Client: The target is a DUF6894 domain-containing protein from an unclassified Rhizobium.

Target sequence: MPIYFLHIRHSDSVDEDLEGASFDTLDEATSNAAGALRELVAQNLRAARQIDIYGIEITDPTGAVVASVSVEDAVLRELYQKDR

Starting minibinder: SNYVAVDADPEYEPLLEGVAELIFLVIGPEHPARVERTADGRVRLVLEVAEIDPEAHRLLERIRDNGIRAMRDGSNAAEEVLRLIGELAAVLRQ

Co-folded model of the target and the binder:
């Protein structure tokens, strides 16, 4: 299974994913990133902290960026599943 | 300009500021959101809209109410805020 790294973007920095995770496809990695973004934002709302999480960049083992997911994508993805 | 708004006690000001940030990230700059203090000492989340829509106002009320629940008991109400912001985005696009 391919390994992908899901790096969290903030306004001034990136939290690098050093461990990575295996997914069958990039689409599966992207869906997982969207769920992780929603959970991170939810945690900040519960704590009344600034929402300084803008997205996730997905890289392969060579460090190449293969996808990017924004908070907008994560929220709206569930509304537009099955869209014709 | 047209807007919808919701009020809360001043202790929820950081929550309403977070909601305004989320509205910007999800809905974008076409519908600016901001937090103001009211004359009676409460806080107000203001969302600019192209047309006044009772559904947009009702969604904003539910967003406020679920945000307060999320802060008080740490339930899945924060995830409901995200879902409601998505519904608000859909309403504003119509």

Consultant: Every structure and outcome here is a computed prediction, with no experimental check.

Client: What happens with E79A and V81K, both in the binder's third helix?

Consultant: The variant underperforms badly in silico. Glu79 sits near the like charge of the target's Glu39, and Val81 rests against the target's Leu45; after the change, no reliable binding pose emerges. Putting charged lysine against leucine may be costly, but the two replacements cannot be judged separately.

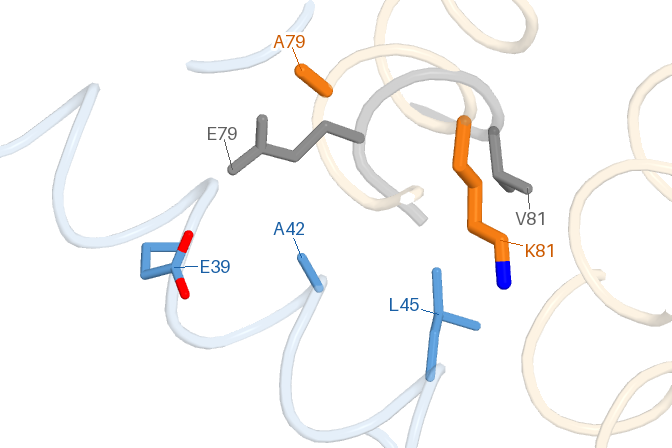
E79A and V81K, laid onto the earlier pose near target Glu39, Ala42 and Leu45, with old side chains gray, new ones orange and target residues blue. Throughout, dashed lines are the polar contacts of just the one model drawn; some don't hold up in repeat predictions, and the text doesn't count them.

Client: And G86A, further along that helix?

Consultant: It is expected to help. Gly86 grazes the target's Val75, Leu76 and Leu79, while alanine grazes Val75, Leu76 and Tyr80. The contacts stay light, so the benefit may come from alanine steadying the helix and offering a methyl group to a nonpolar patch. This becomes the current lead.

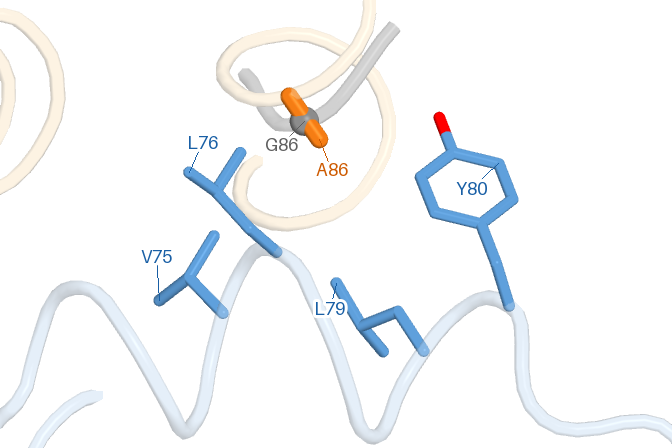
G86A beside target Val75, Leu76, Leu79 and Tyr80.

Client: What about E79Q on that lead?

Consultant: It underperforms by a wide margin in silico. Glutamine removes the binder's negative charge near the target's Glu39, which looks sensible, yet the model no longer settles on a pose. The contacts do not explain why.

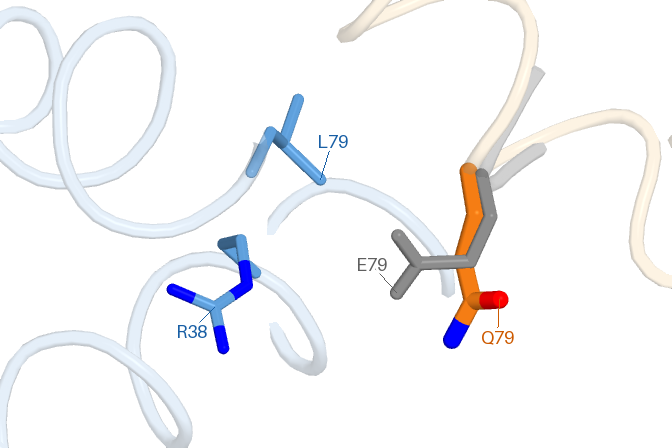
E79Q laid onto the earlier pose, with target Arg38 and Leu79.

Client: How does M71W, in the second helix, fare?

Consultant: This is expected to hurt greatly. Methionine and tryptophan both lie against Ala48 in a target loop, and the binder's Ala78 even gains contact with the target's Leu45. A rigid ring may fit less comfortably than flexible methionine, though the contacts show no penalty.

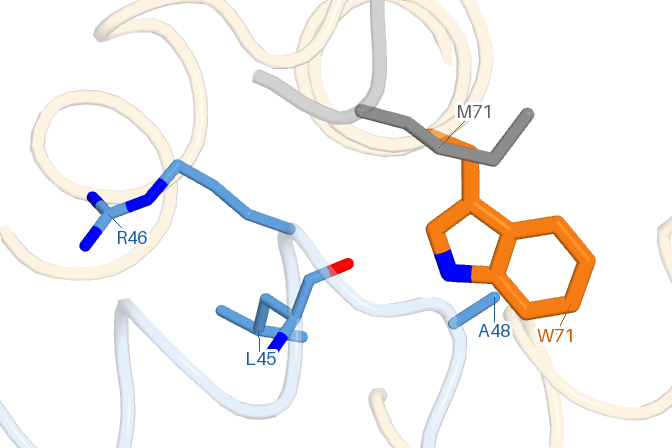
M71W near target Leu45, Arg46 and Ala48.

Client: What does L15I do in the first helix?

Consultant: It heavily underperforms in silico. Both side chains only brush the target's Leu45 and Ala48, so the interface offers no explanation. Isoleucine branches closer to the backbone, which might disturb the binder's own packing.

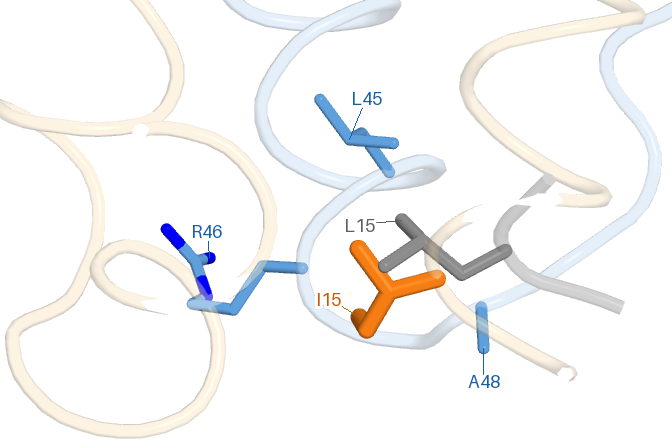
L15I near target Leu45, Arg46 and Ala48.

Client: And E21P, in the same helix?

Consultant: It performs about level with the current lead in silico. Glu21 leans on the target's loop residue Ile51, whereas proline makes no lasting contact. Proline often disrupts helices but appears tolerated here, suggesting that glutamate contributes little. The lead keeps Glu21.

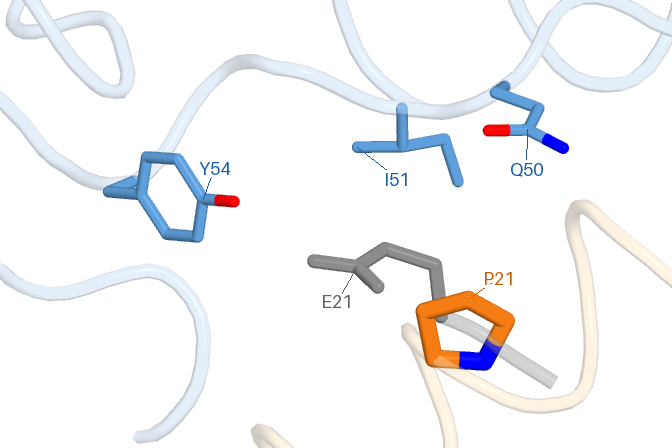
E21P near target Gln50, Ile51 and Tyr54.

Client: Suppose L22F in the first helix comes with L82N in the third?

Consultant: A large setback: the pair is expected to hurt. Leu22 nestles against the target's Val41 and Ile51, and Leu82 against its Arg38 and Val41; the variant has no dependable pose. Phenylalanine may crowd this patch, or polar asparagine may cover it poorly, or both.

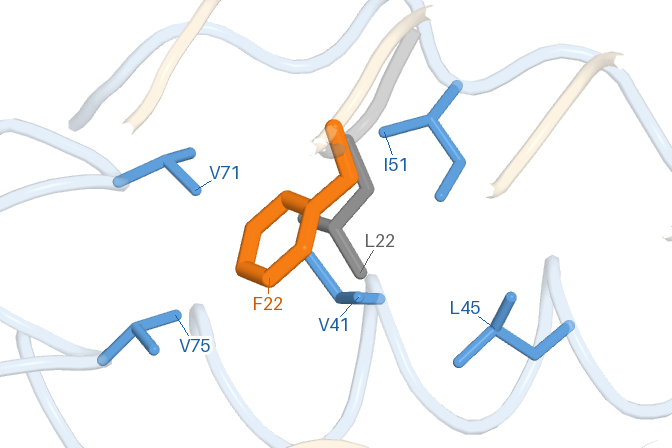
L22F laid onto the earlier pose, among target Val41, Leu45, Ile51, Val71 and Val75.

Client: How about S75Y, in the third helix?

Consultant: The variant underperforms sharply in silico. Like serine, tyrosine barely reaches the target's Arg46, so the large ring adds little there. The binder's Glu21 picks up contact with the target's Gln50, and the cause of the loss remains unclear.

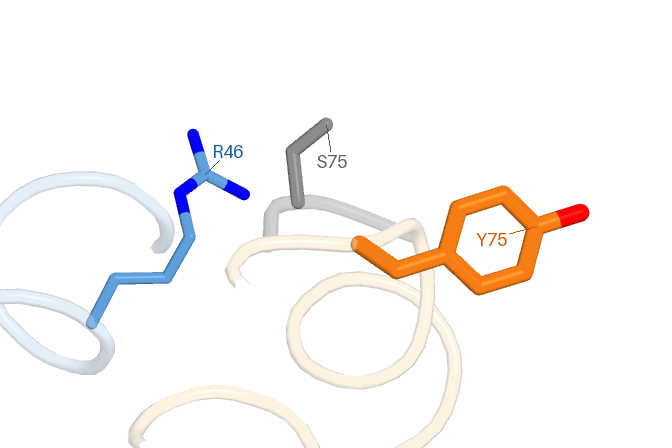
S75Y beside target Arg46.

Client: What of A89H, toward the end of that helix?

Consultant: That is expected to hurt considerably. Ala89 just skims the target's Leu76, and with histidine the binder cannot be placed with confidence. A light contact need not mean spare room, and the larger, more polar ring may not fit.

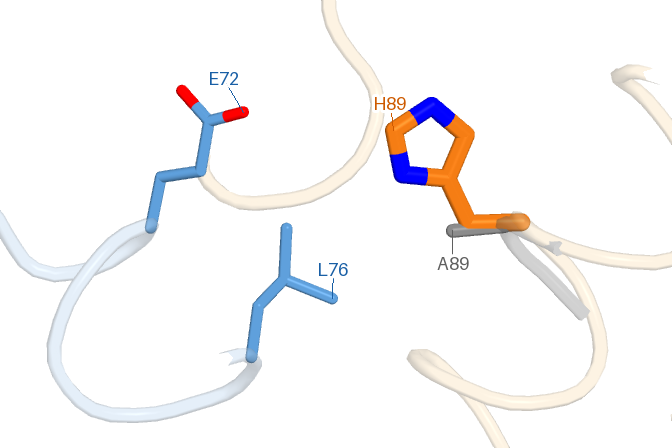
A89H laid onto the earlier pose, near target Glu72 and Leu76.

Client: Back in the first helix, what does L15W give?

Consultant: It underperforms severely in silico. Leucine brushes the target's Leu45 and Ala48, while tryptophan presses firmly on Leu45. Since both this closer contact and isoleucine fare poorly, leucine's particular shape may matter to the binder's fold.

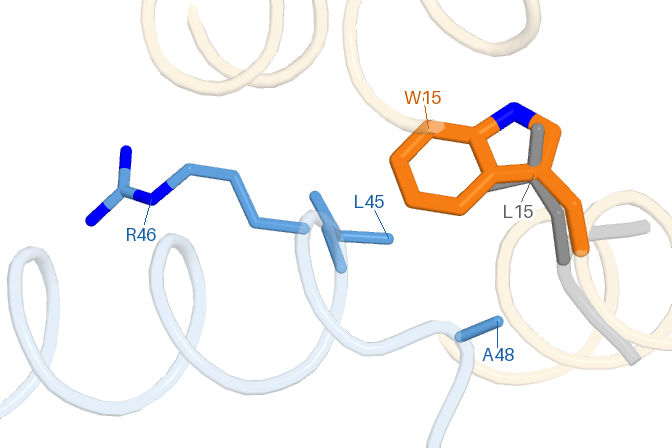
L15W near target Leu45, Arg46 and Ala48.

Client: And L15D combined with A78L, in the third helix?

Consultant: Together they are expected to hurt a great deal. Leu15 lies at the edge of the target's Leu45 and Ala48, and Ala78 sits against its Ala42; the variant finds no convincing pose. Aspartate brings charge to nonpolar surroundings and leucine brings bulk to a close fit, so either could be responsible.

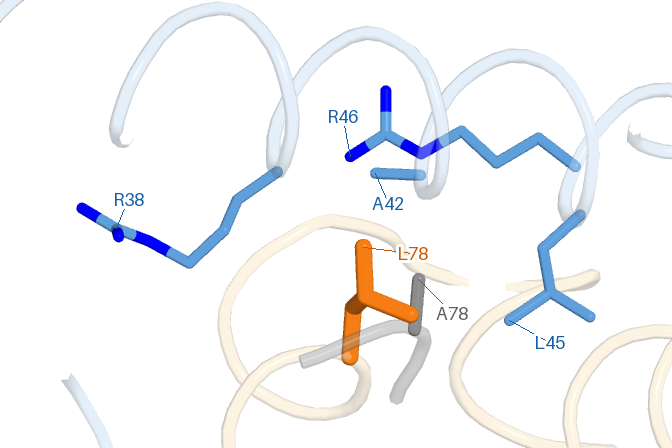
A78L with target Arg38, Ala42, Leu45 and Arg46.

Client: What comes of L25W in the first helix with L82M in the third?

Consultant: The pair underperforms in silico. Tryptophan keeps Leu25's contact with the target's Tyr54, and methionine extends Leu82's reach from the target's Arg38 and Val41 to Ala42 and Val75 as well. The binder's Ala78 gains the target's Leu45, but its Leu22 loses Ile51. The new side chains may displace existing packing, though neither can be singled out.

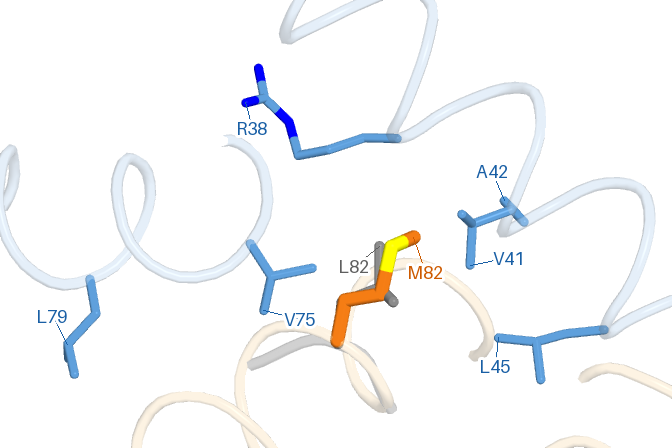
L82M among target Arg38, Val41, Ala42, Leu45, Val75 and Leu79.

Client: And L25Y alone?

Consultant: It is expected to hurt substantially. Where leucine touches the target's Tyr54, tyrosine also meets Ile51 and Val71 and hydrogen bonds to Ile51's backbone. Meanwhile, the binder's Val26 loses the target's Leu76. Both variants with a ring at position 25 give up packing nearby, hinting that bulk here shifts the first helix.

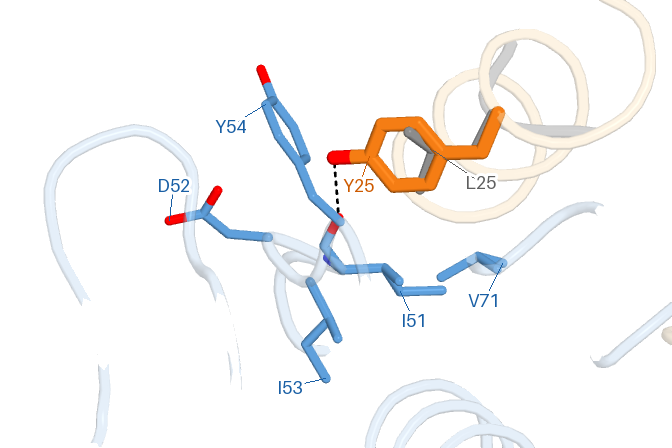
L25Y with target Ile51, Asp52, Ile53, Tyr54 and Val71.

Client: What about L22Y in the first helix plus E87I in the third?

Consultant: This variant falls far behind, underperforming in silico. Leu22 fits against the target's Val41 and Ile51, Glu87 only grazes its Tyr80, and the changed binder has no trustworthy pose. As with phenylalanine, a ring at position 22 may be too large, but both cases involve a second replacement.

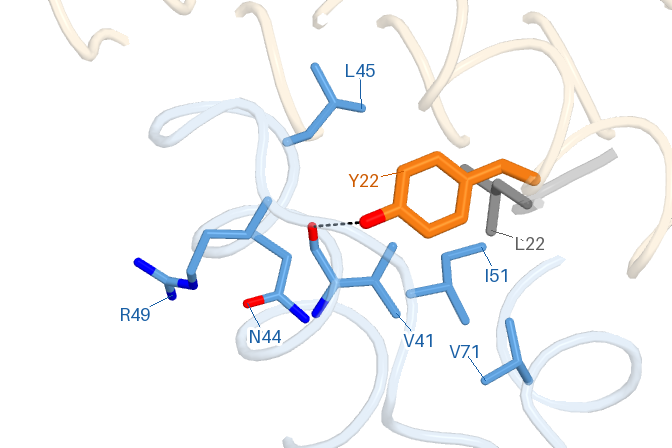
L22Y with target Val41, Asn44, Leu45, Arg49, Ile51 and Val71.

Client: How do E21N and E79Q do together?

Consultant: They outperform the current lead in silico. Asn21 keeps glutamate's contact with the target's Ile51 and adds a hydrogen bond to its backbone. Gln79 hydrogen bonds to the target's Glu39, where glutamate put like charges together. Amides can donate hydrogen bonds, which charged glutamate cannot. Since E79Q alone fares so poorly, Asn21 matters in this combination, though its effect alone is unknown. Both are carried forward.

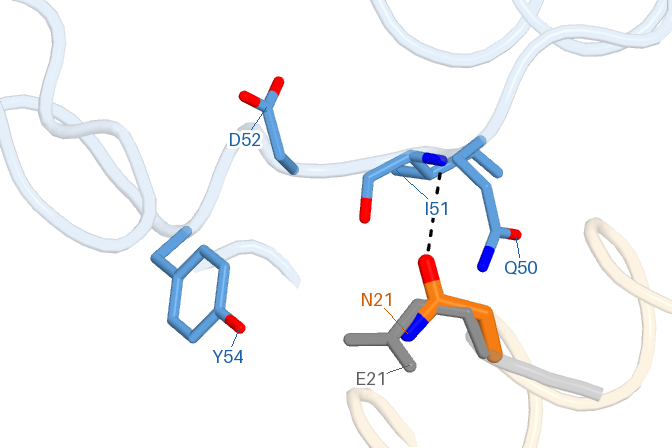
E21N near target Gln50, Ile51, Asp52 and Tyr54.

Client: From there, what happens with N21E and I27L, both in the first helix?

Consultant: They are expected to hurt markedly. Asn21 bonds to the target's Ile51 backbone, Ile27 has no regular target contact, and the variant's pose becomes uncertain. Pairing Glu21 with Gln79 again goes poorly, which points to the lost asparagine, although I27L may contribute.

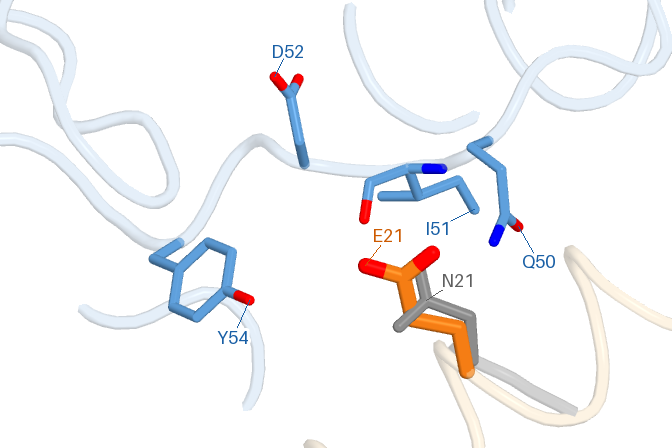
N21E laid onto the earlier pose, near target Gln50, Ile51, Asp52 and Tyr54.

Client: And L15F with M71W?

Consultant: That combination underperforms in silico. Phenylalanine turns Leu15's glancing contacts into packing on the target's Leu45, tryptophan stays on Ala48 as methionine does, and the binder's Ala78 gains the target's Arg46. The contacts do not account for the decline, but it agrees with earlier losses at both positions.

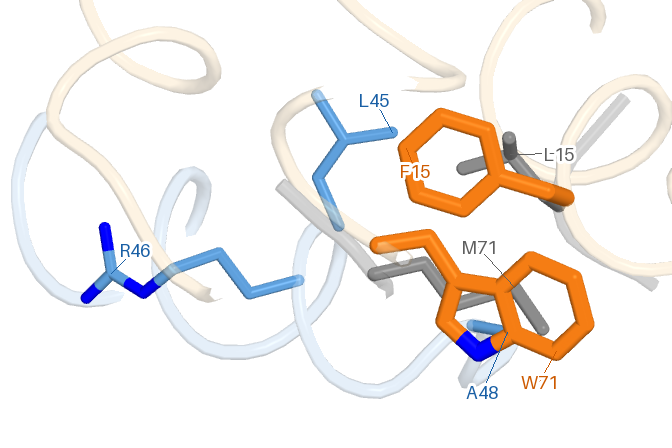
M71W and L15F near target Leu45, Arg46 and Ala48.

Client: What about P14R in the first helix with A78L?

Consultant: The pair is expected to hurt badly. Arginine lies against the target's Ala48, which proline only skims, and Leu78 spreads beyond alanine's partner, Ala42, to Leu45 and Arg46. The binder's Ala86 settles onto the target's Leu76, but Gln79 loses its hydrogen bond to Glu39. Extra bulk may nudge the third helix, though neither replacement is isolated.

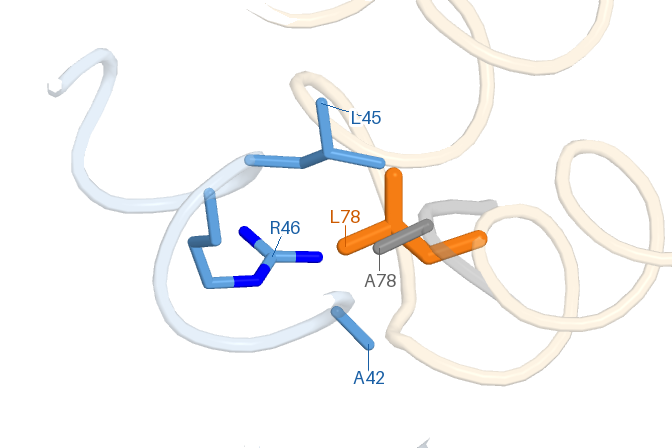
A78L against target Ala42, Leu45 and Arg46.

Client: And P14A with G18A, both in the first helix?

Consultant: This variant outperforms the current lead in silico. Ala14 skims the target's Ala48 as proline does. Ala18 retains glycine's light contacts with the target's Leu45, Arg49 and Ile51 and also reaches Ala48 and Gln50, while the binder's Asn21 now rests on Gln50. Alanine may steady the helix with little added bulk, but the credit cannot be divided. Both are kept.

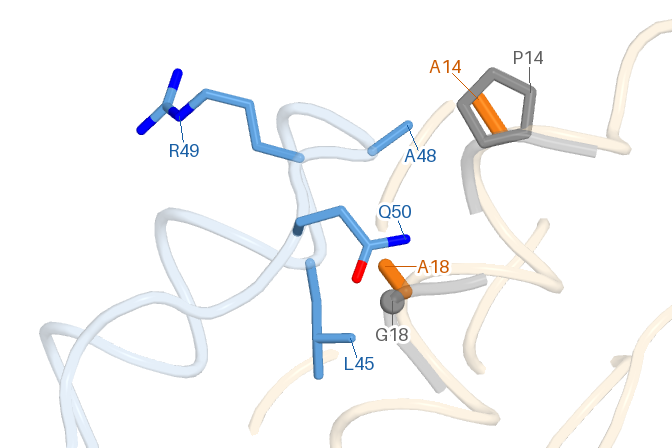
G18A and P14A near target Leu45, Ala48, Arg49 and Gln50.

Client: Which design comes out best overall?

Consultant: The one carrying P14A, G18A, E21N, E79Q and G86A. It far outperforms the starting design in silico, with a confidently predicted interface.

Final sequence: SNYVAVDADPEYEALLEAVANLIFLVIGPEHPARVERTADGRVRLVLEVAEIDPEAHRLLERIRDNGIRAMRDGSNAAQEVLRLIAELAAVLRQ

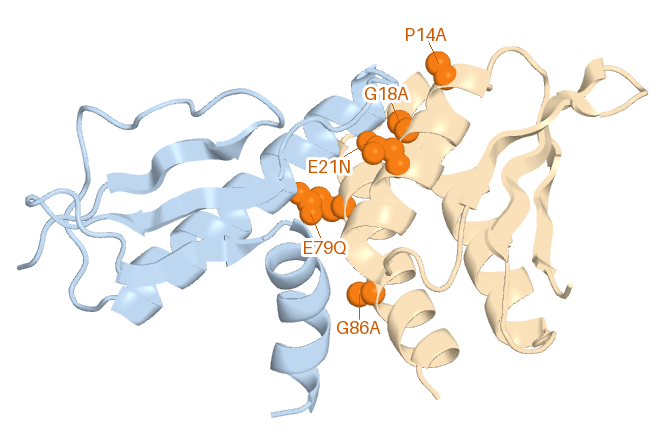
The final complex, with the target pale blue, the binder pale orange and side chains that differ from the start as orange spheres.

Client: So what does this target want from a binder?

Consultant: The predictions favor modest aliphatic side chains over its nonpolar patch. From the binder's first helix, Leu22 covers the target's Val41, Leu45 and Ile51, Leu25 meets Ile51, and Val26 meets Val75 and Leu76. From the third, Ala78 fits against Ala42, Val81 against Leu45, Leu82 against Arg38, Val41 and Val75, and Ala86 against Val75, Leu76 and Leu79.

Around that patch, they favor matched polar partners. The binder's Asn21 bonds to the target's Ile51 backbone and its Gln79 to Glu39, and these two are best kept together. The binder's Arg93 forms a salt bridge with the target's Glu72, and the backbone of its Ser75 bonds to Arg46. Alanine is favored at binder position 86, and at 14 and 18 as a pair.

They disfavor replacing the binder's Leu15 or putting rings at positions 25, 71, 75 and 89. Rings at 22, leucine at 78, lysine at 81 and asparagine at 82 are also suspect, though seen only alongside other replacements. Larger side chains often add contacts here while the design declines, so the predictions favor a close fit over extra bulk.